Mutating an antibody Fv against a NifU family protein

The surface this antibody Fv covers on its target, a NifU family protein from Chloroflexota, is mostly helical, with some loop segments and a mix of aromatic, aliphatic and polar side chains. All structures and binding effects described here come from computational prediction, and none from laboratory measurement.

Target sequence: MLMVTGNPIPKREMSKIPETATPPERMKALIETLNAYIAHYHGGSVEMVSFDGERLEVSLGGACEGCSLSEMTLQGWIKGTVQPFFPDLKEVVSAK

Starting binder: VH: QVQLQQSGDDLVKPGASVKLSCKASGYTFTSFDIDWIKQRPGQGLEWIGRILPKLGVTYYNEIFKGKATLTVDISSSTAYIQLSSLSSEDSAVYFCAREKEFPFGLAYWGQGTSVTVSS VL: DIQMTQSPASLSASVGETVTITCRTSGDVYVPLAWYQQKQGKSPQLLVYNIDKLADGVPSRFSGSGSVTQYTLKISSLQPEDFGNYYCQHITLFQSTFGGGTKVEIK

In silico complex, binder last:
């Protein structure tokens, strides 16, 4: 466990990702987990388009394009969920 | 109608374990997560964790790891929380709750179960 | 990691007054947020979800607003039945966090 105040996310969640994984590969694995939740509850999808360490670009599909859950709310939920694993992340944006 | 019925209150001794139940009805149990919340007397709400019956995973607030264990029995539509190595700090009301629709907040709450750890 | 700071911890107001409760987040994130009312000895009740949507049956004198790091619950024209404790909640996949609570007392 990291001793950093305000970031107690257990190492166990990160240890499911191969040690040889690059930052984009680790982010992709995490986004696949988020996609499983979104598909389960909303019938939509989220895919990683790119990740450079500070900026995450995602593509939203299916019912999420037309569902009542706002794009801004979903981007904020994605950012809040992934940021503990990527503390330098500054923004999450949607591809057109 | 969605209903979460929790087990009766418990008086337990320090060092023991207790297992509390939350029986769900009025919806498809595997289609929604169950959250557990602790409230000590006169204190605020603390999120303990979330169990995802369909996905078979649990997530815990770090401060409750090693203290709380969340499980479900799908055949009886029942969620459980087990609290181990009880101390006076564990004396609290424990709630189960279900979201309206993820991530929109907890719309359905059980009535709470009071656990008192006697010294 | 996201910390929630709810203020004030308590307030007293007269019937008919408007009160405001605030939650501040430690991170510069835009996230789903909910508000709850809890009366003494009862389970919490959802008031507001997704920042500004009223839950079913909640009177329109309640409203939620906010963005980024500051979120507000407003109670217009306070009524005697509005006394109790109020909590905000920040929700992510792996973690959920409640604010410290606000006790509202009616004079």
């Amino acid at each position: 466990m990291l001793m950093v105040t305000g970031n107690p996310i257990p190492k166990r969640e990160m240890s499911k990702i191969p040690e040889t994984a690059t930052p984009p590969e680790r982010m992709k694995a995490l986004i696949e987990t988020l996609n499983a939740y979104i598909a389960h509850y909303h019938g939509g999808s989220v895919e990683m388009v790119s990740f450079d360490g500070e900026r995450l670009e995602v593509s939203l599909g299916g019912a999420c394009e037309g569902c009542s859950l706002s794009e801004m709310t979903l981007q904020g939920w994605i950012k809040g969920t992934v940021q503990p694993f990527f503390p330098d992340l500054k923004e999450v944006v949607s591809a057109k | 109608q969605v209903q979460l019925q929790q087990s009766g209150d418990d008086l337990v001794k320090p060092g023991a374990s207790v297992k509390l139940s939350c029986k769900a009805s009025g919806y498809t149990f595997t289609s929604f997560d169950i959250d557990w919340i602790k409230q000590r007397p006169g204190q605020g709400l603390e999120w303990i964790g979330r169990i995802l019956p369909k996905l078979g995973v649990t997530y815990y607030n770090e401060i409750f790891k090693g203290k709380a264990t969340l499980t479900v029995d799908i055949s009886s539509s029942t969620a459980y929380i087990q609290l181990s190595s009880l101390s006076s700090e564990d004396s609290a009301v424990y709630f189960c709750a279900r979201e309206k629709e993820f991530p929109f907040g907890l719309a359905y709450w059980g009535q709470g179960t009071s656990v008192t750890v006697s010294s | 990691d996201i910390q929630m700071t709810q203020s004030p911890a308590s307030l007293s107001a007269s019937v008919g007054e408007t009160v405001t409760i605030t939650c501040r987040t430690s991170g510069d994130v835009y996230v789903p947020l909910a508000w709850y009312q809890q009366k003494q000895g009862k389970s919490p009740q959802l008031l507001v979800y997704n920042i500004d949507k009223l839950a079913d049956g909640v009177p329109s004198r309640f409203s939620g607003s906010g963005s980024v790091t500051q979120y507000t619950l407003k109670i217009s024209s306070l009524q005697p039945e509005d006394f109790g404790n109020y909590y905000c909640q920040h929700i992510t996949l792996f973690q959920s966090t409640f604010g410290g609570g606000t006790k509202v007392e009616i004079k």

Binder residues carry the prefix H: for the heavy chain or L: for the light chain, and residues without a prefix belong to the target. Numbering runs sequentially along each chain and follows no antibody scheme. Each mutant is made from, and compared with, the incumbent, meaning the best design so far.

1. Does H:E101Y, in CDR-H3, make this binder stickier to the target? No, it is predicted to be about equally sticky. The glutamate only grazes Y41, and the tyrosine finds no steady partner. The binder shifts, bringing L:L93 against T33 and taking H:L55 off Y37. The added ring appears to contribute little, and the starting design remains the incumbent.

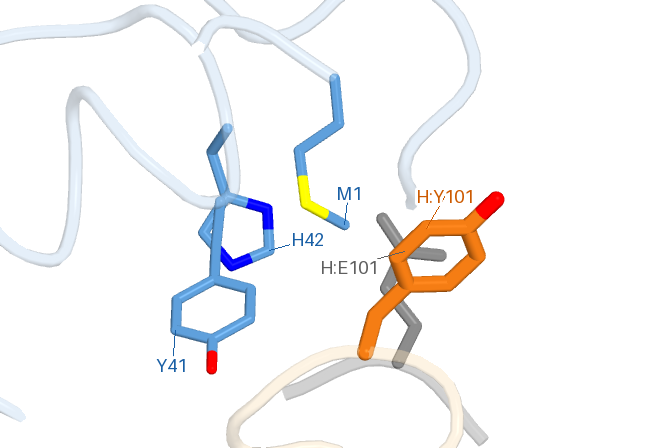
H:E101Y with target residues M1, Y41 and H42, with the old side chain in gray, the new one in orange and the target's residues in blue. Only one of the repeated predictions is pictured each time, with dashes for its possible hydrogen bonds; the text counts only contacts that most of the models share.

2. Is the mutant with H:F102P and H:F104L, both in CDR-H3, a stronger binder? Yes, it is predicted to be stronger. H:F102 lies against Y41 and W77, whereas the proline lies against Y37 and Y41 and keeps the backbone hydrogen bond to H42. H:F104 meets L69, and the leucine reaches S68 as well. The pose shifts, and H:L55 leaves Y37. Smaller side chains and a stiffer backbone may help the loop settle, though neither mutation can be credited alone. Both are carried forward.

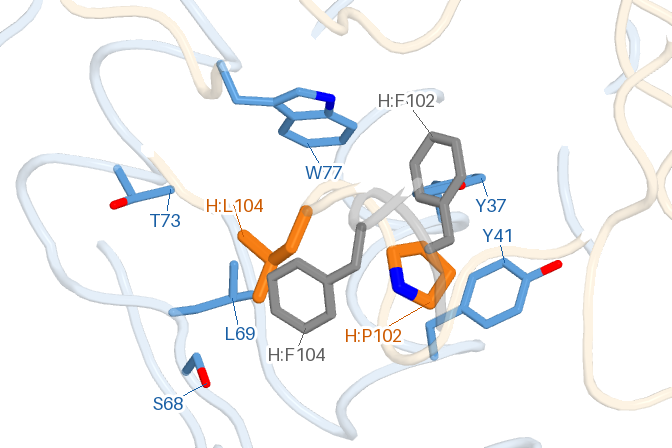
H:F102P and H:F104L with target residues Y37, Y41, S68, L69, T73 and W77.

3. Does the H:F32Y mutant lose or gain affinity relative to the incumbent? Neither, according to the prediction. This CDR-H1 ring just brushes Y41, with or without the hydroxyl. Elsewhere, H:E101 gains a hydrogen bond to S68 while L:N50 loses its bond to that residue's backbone, possibly an even trade. The incumbent stays.

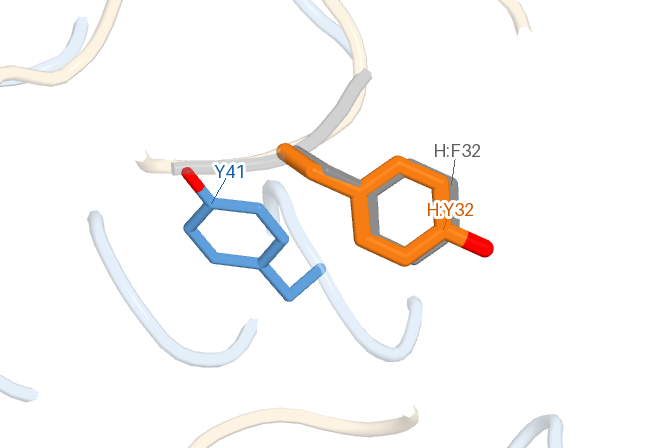
H:F32Y with target residue Y41.

4. What does L:P32R, in CDR-L1, do to the binder's affinity for the target? It lowers predicted affinity sharply. The proline rests on T73 and W77, but the mutant cannot be placed on the target with confidence, so its contacts are unknown. One plausible reading is that arginine's bulky, charged tip is hard to accommodate here, where it could lose water without finding a countercharge. The mutation is dropped.

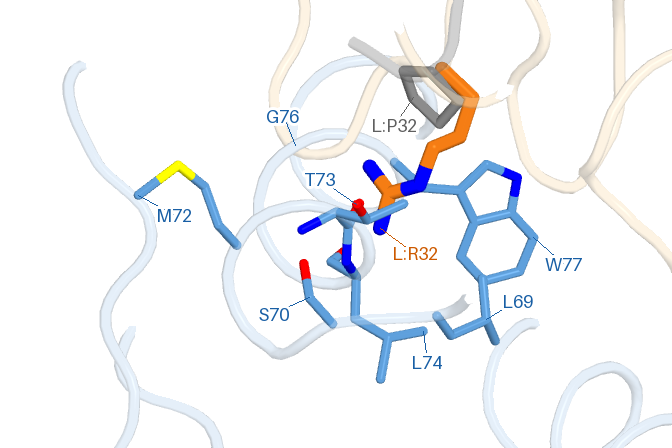
L:P32R laid onto the incumbent's pose, with target residues including T73, G76 and W77.

5. Does H:L104I make the binder stickier? No, it is modelled as less sticky. Leucine at this CDR-H3 position sits against S68 and L69, while isoleucine only skims them. The two are isomers of similar hydrophobicity, so shape is the likely cause: isoleucine branches nearer the backbone and puts less bulk at its far end. The leucine stays.

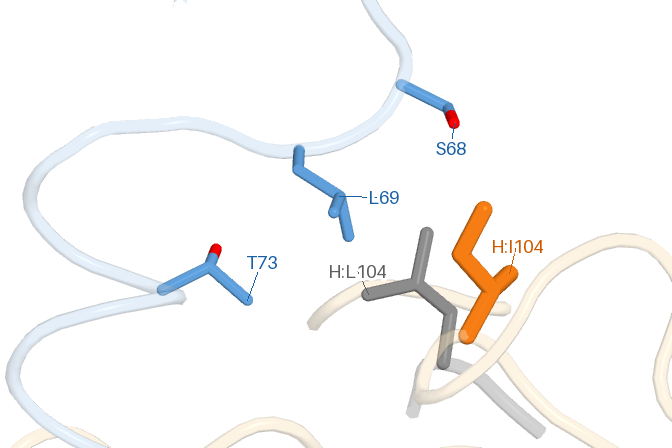
H:L104I with target residues S68, L69 and T73.

6. Is the H:P103W mutant a stronger binder? No, it is predicted to be much weaker. In the incumbent, this CDR-H3 proline nestles against L69 and W77. With tryptophan, no reliable binding arrangement emerges. A large indole probably cannot fit where the compact ring does, and removing proline may also loosen the loop. The incumbent is unchanged.

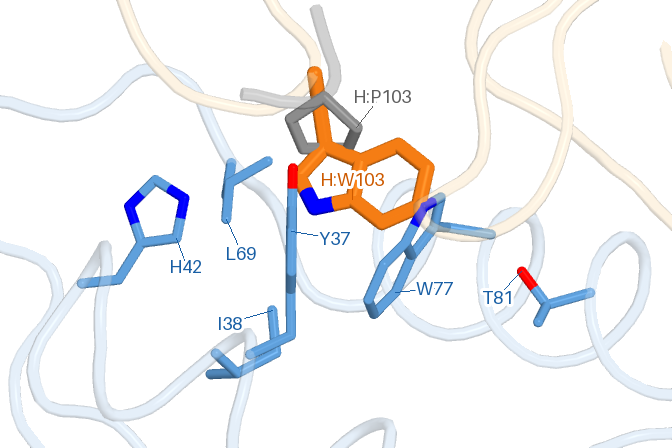
H:P103W laid onto the incumbent's pose, with target residues including Y37, L69 and W77.

7. Is affinity gained or lost with L:V31P, in CDR-L1? The prediction is a gain. The valine makes glancing contact with G76, and the proline makes equally faint contact with G76 and W77. Neighboring residues actually lose packing: L:V29 with K79, L:Y30 with M72 and L:P32 with T73. The contacts therefore do not explain the gain, although proline might hold the loop in a favorable shape. This mutant becomes the incumbent.

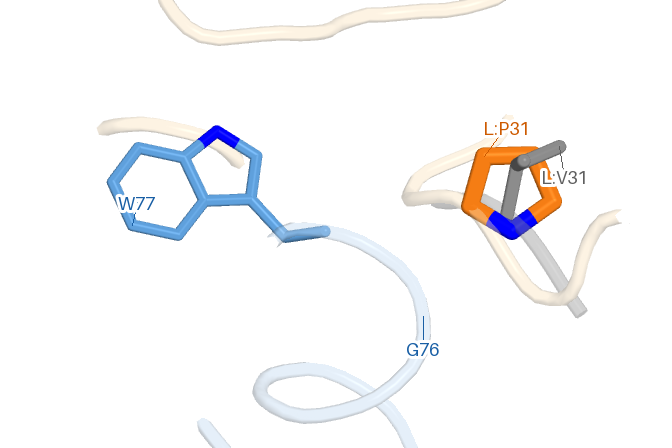
L:V31P with target residues G76 and W77.

8. What do L:D28P and L:L93K together do to affinity? They lower computed affinity greatly. In the incumbent, L:D28 of CDR-L1 makes a backbone hydrogen bond to K79. L:L93 of CDR-L3 sits among L34, Y37, W77 and T81, with its backbone hydrogen-bonded to T81. The mutant has no trustworthy pose. Putting a charged lysine into that largely hydrophobic pocket is a likely cause, but the proline's share cannot be separated out. Neither mutation is kept.

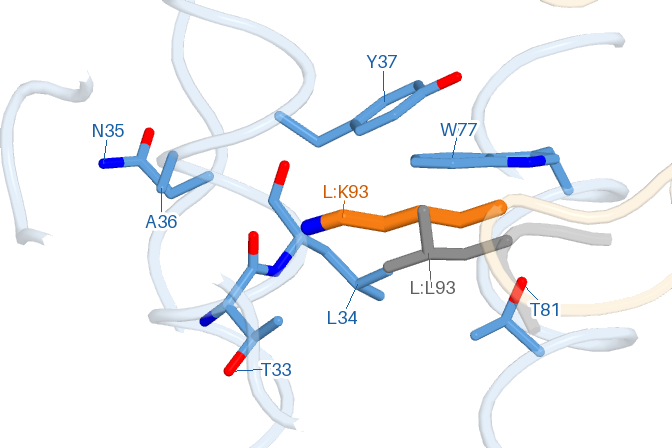
L:L93K laid onto the incumbent's pose, with target residues including L34, Y37, W77 and T81.

9. Do H:Y59E and H:P102W make this binder stickier? No, it is expected to be less sticky. In CDR-H2, the glutamate keeps the tyrosine's contact with P10, adds packing against K11 and hydrogen-bonds to the K11 backbone. In CDR-H3, the tryptophan keeps Y41 and the backbone bond to H42, trading Y37 for packing with I38, H42 and W77. H:L52 also reaches H40, and H:V57 reaches P10. However, H:D33 loses its hydrogen bond to Y37 and its backbone bond to Y41, and H:E101 loses its bond to H42. These polar losses may outweigh the extra packing, and either mutation could be responsible. The incumbent stands.

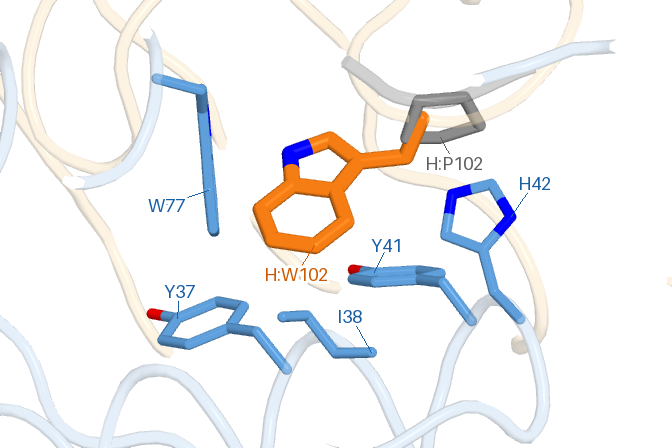
H:P102W with target residues Y37, I38, Y41, H42 and W77.

10. Is the mutant carrying L:T92L and L:L93R, both in CDR-L3, a stronger binder? No, its predicted binding is far weaker. L:T92 ordinarily lies over G80 and T81, beside the pocket that L:L93 fills. The mutant's placement is too uncertain to assign contacts. As in mutant 8, a positive charge replaces the pocket leucine, which strengthens the suspicion that this site needs a nonpolar side chain, though a second mutation again clouds the inference. Both are discarded.

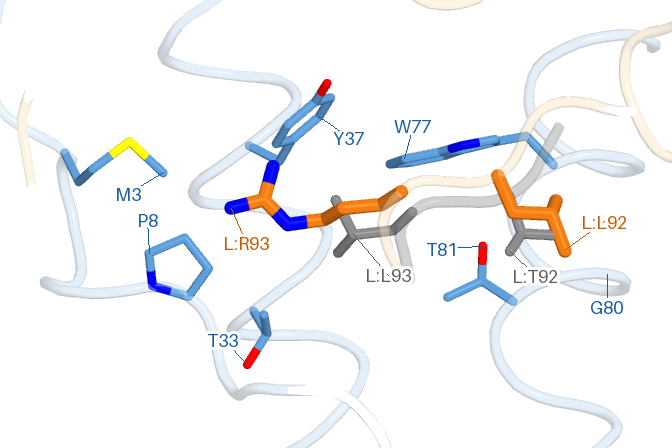
L:T92L and L:L93R laid onto the incumbent's pose, with target residues including Y37, W77, G80 and T81.

11. Does the H:K54N mutant gain or lose affinity against the incumbent? The computed result is neither gain nor loss. In this comparison, neither lysine nor asparagine holds a lasting contact with the target, which may be why this CDR-H2 position tolerates losing its charge. The incumbent keeps the lysine.

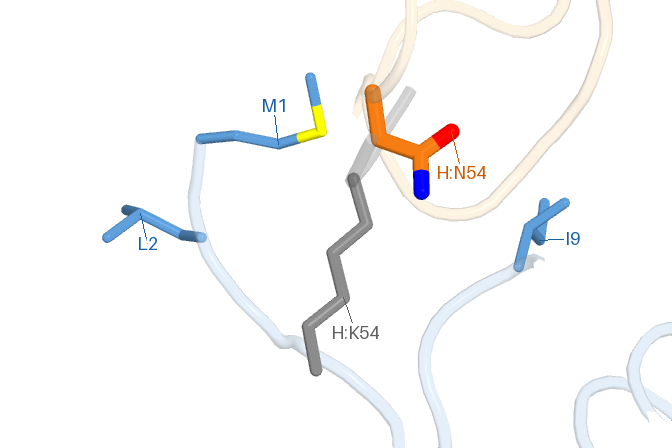
H:K54N with target residues M1, L2 and I9.

12. What do H:S31H and L:P31S do to the binder's affinity? They are predicted to lower it. In CDR-H1, the serine lightly touches H40 and Y41, and the histidine only Y41. In CDR-L1, proline and serine both graze G76 and W77, while elsewhere L:F94 picks up T33. These small changes do not account for the decline. Losing proline's rigidity would fit with mutant 7, but the histidine may contribute too. Neither is carried forward.

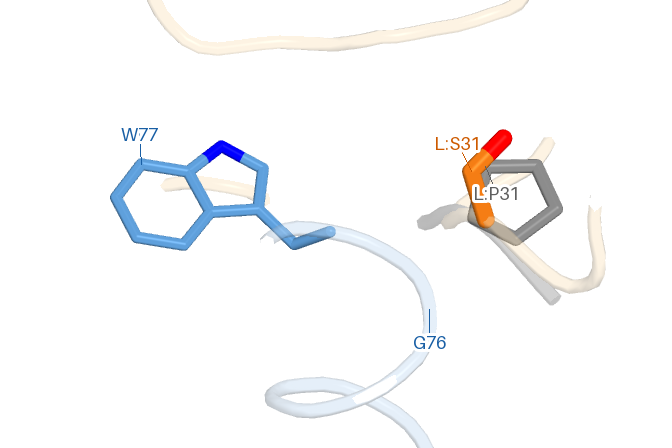
L:P31S with target residues G76 and W77.

13. Does combining H:Y59I with L:P32Y make the binder stickier? No, it is modelled as far less sticky. The incumbent has H:Y59 against P10 and L:P32 against W77, and the mutant yields no dependable pose to compare. A broad, rigid tyrosine ring may crowd the helix around W77, although the loss of the heavy-chain tyrosine could also matter. The incumbent holds.

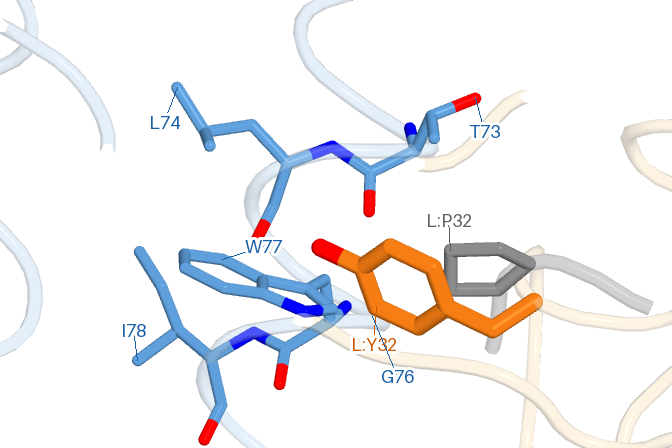
L:P32Y laid onto the incumbent's pose, with target residues T73, L74, G76, W77 and I78.

14. Is the L:P32M mutant a stronger binder? Yes, the prediction is stronger binding. Where the proline rests only on W77, methionine spans T73, G76 and W77. L:Y30 regains M72 and L:F94 gains T33, while L:N50 loses its packing against T73. Proline is evidently dispensable here, and there is room for a longer side chain. Methionine is uncharged, unlike arginine, and slim and flexible, unlike tyrosine, so it can plausibly mold itself to the helix. This mutant becomes the incumbent.

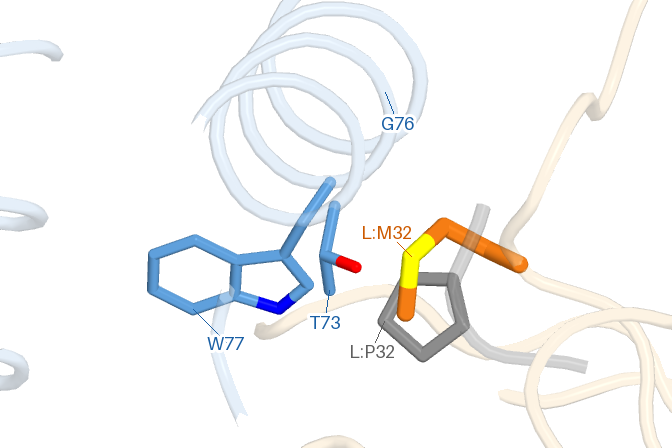
L:P32M with target residues T73, G76 and W77.

15. Is affinity lost or gained with H:P53I and H:T58A, both in CDR-H2? Predicted affinity stays about the same. The isoleucine swaps proline's faint contact with Y41 for a faint one with V4, and the alanine settles against G6 where threonine has no consistent partner. These contacts near the target's N-terminus seem to bring little net benefit, and the pair is not adopted.

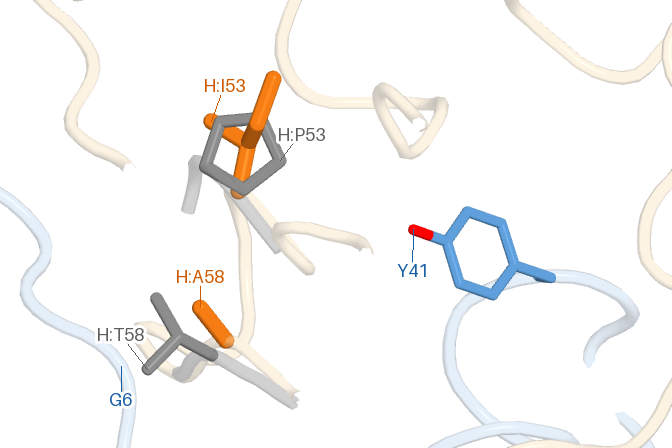
H:P53I and H:T58A with target residues G6 and Y41.

The best design overall is mutant 14, which carries H:F102P, H:F104L, L:V31P and L:P32M. It is predicted to bind far better than the starting design, with moderate confidence in the modelled interface.

Final binder: VH: QVQLQQSGDDLVKPGASVKLSCKASGYTFTSFDIDWIKQRPGQGLEWIGRILPKLGVTYYNEIFKGKATLTVDISSSTAYIQLSSLSSEDSAVYFCAREKEPPLGLAYWGQGTSVTVSS VL: DIQMTQSPASLSASVGETVTITCRTSGDVYPMLAWYQQKQGKSPQLLVYNIDKLADGVPSRFSGSGSVTQYTLKISSLQPEDFGNYYCQHITLFQSTFGGGTKVEIK

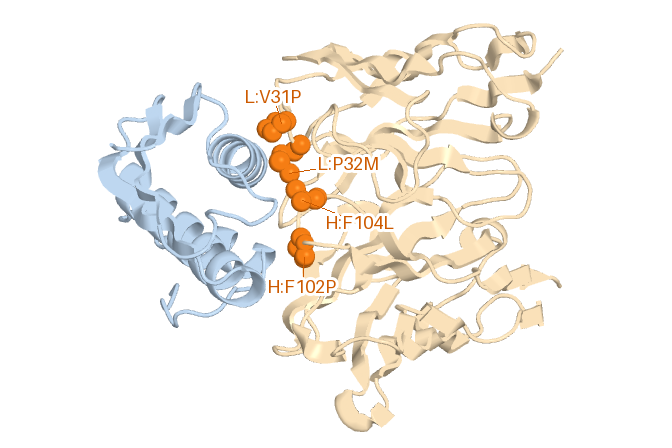
The whole final complex, with the target in pale blue, the binder in pale orange and the side chains that differ from the start as orange spheres.

The predictions favor a binder that surrounds W77 with well-fitted nonpolar side chains. These are leucine at L:93 in the pocket formed by L34, Y37, W77 and T81, flexible methionine at L:32 along T73 and G76, and compact proline at H:103 against L69. Alongside them, L:T92 covers G80 and T81, and the ring of L:F94 reaches L30, T33 and F85. Leucine is preferred to isoleucine at H:104, and prolines at H:102 and L:31 are favored, perhaps for shaping their loops, though the former's gain comes paired with H:F104L.

The modelled polar contacts also look worth preserving, especially the hydrogen bonds from the acidic H:D33 to Y37 and Y41 and from H:E101 to H42 and S68, although replacing H:E101 in the starting design makes little difference. The mutations tried at H:32, H:53, H:54 and H:58 offer little. The predictions argue most directly against arginine at L:32 and tryptophan at H:103. On the less certain evidence of paired mutations, they also disfavor a positive charge at L:93, bulky aromatic rings at L:32 and H:102, and serine in place of the proline at L:31.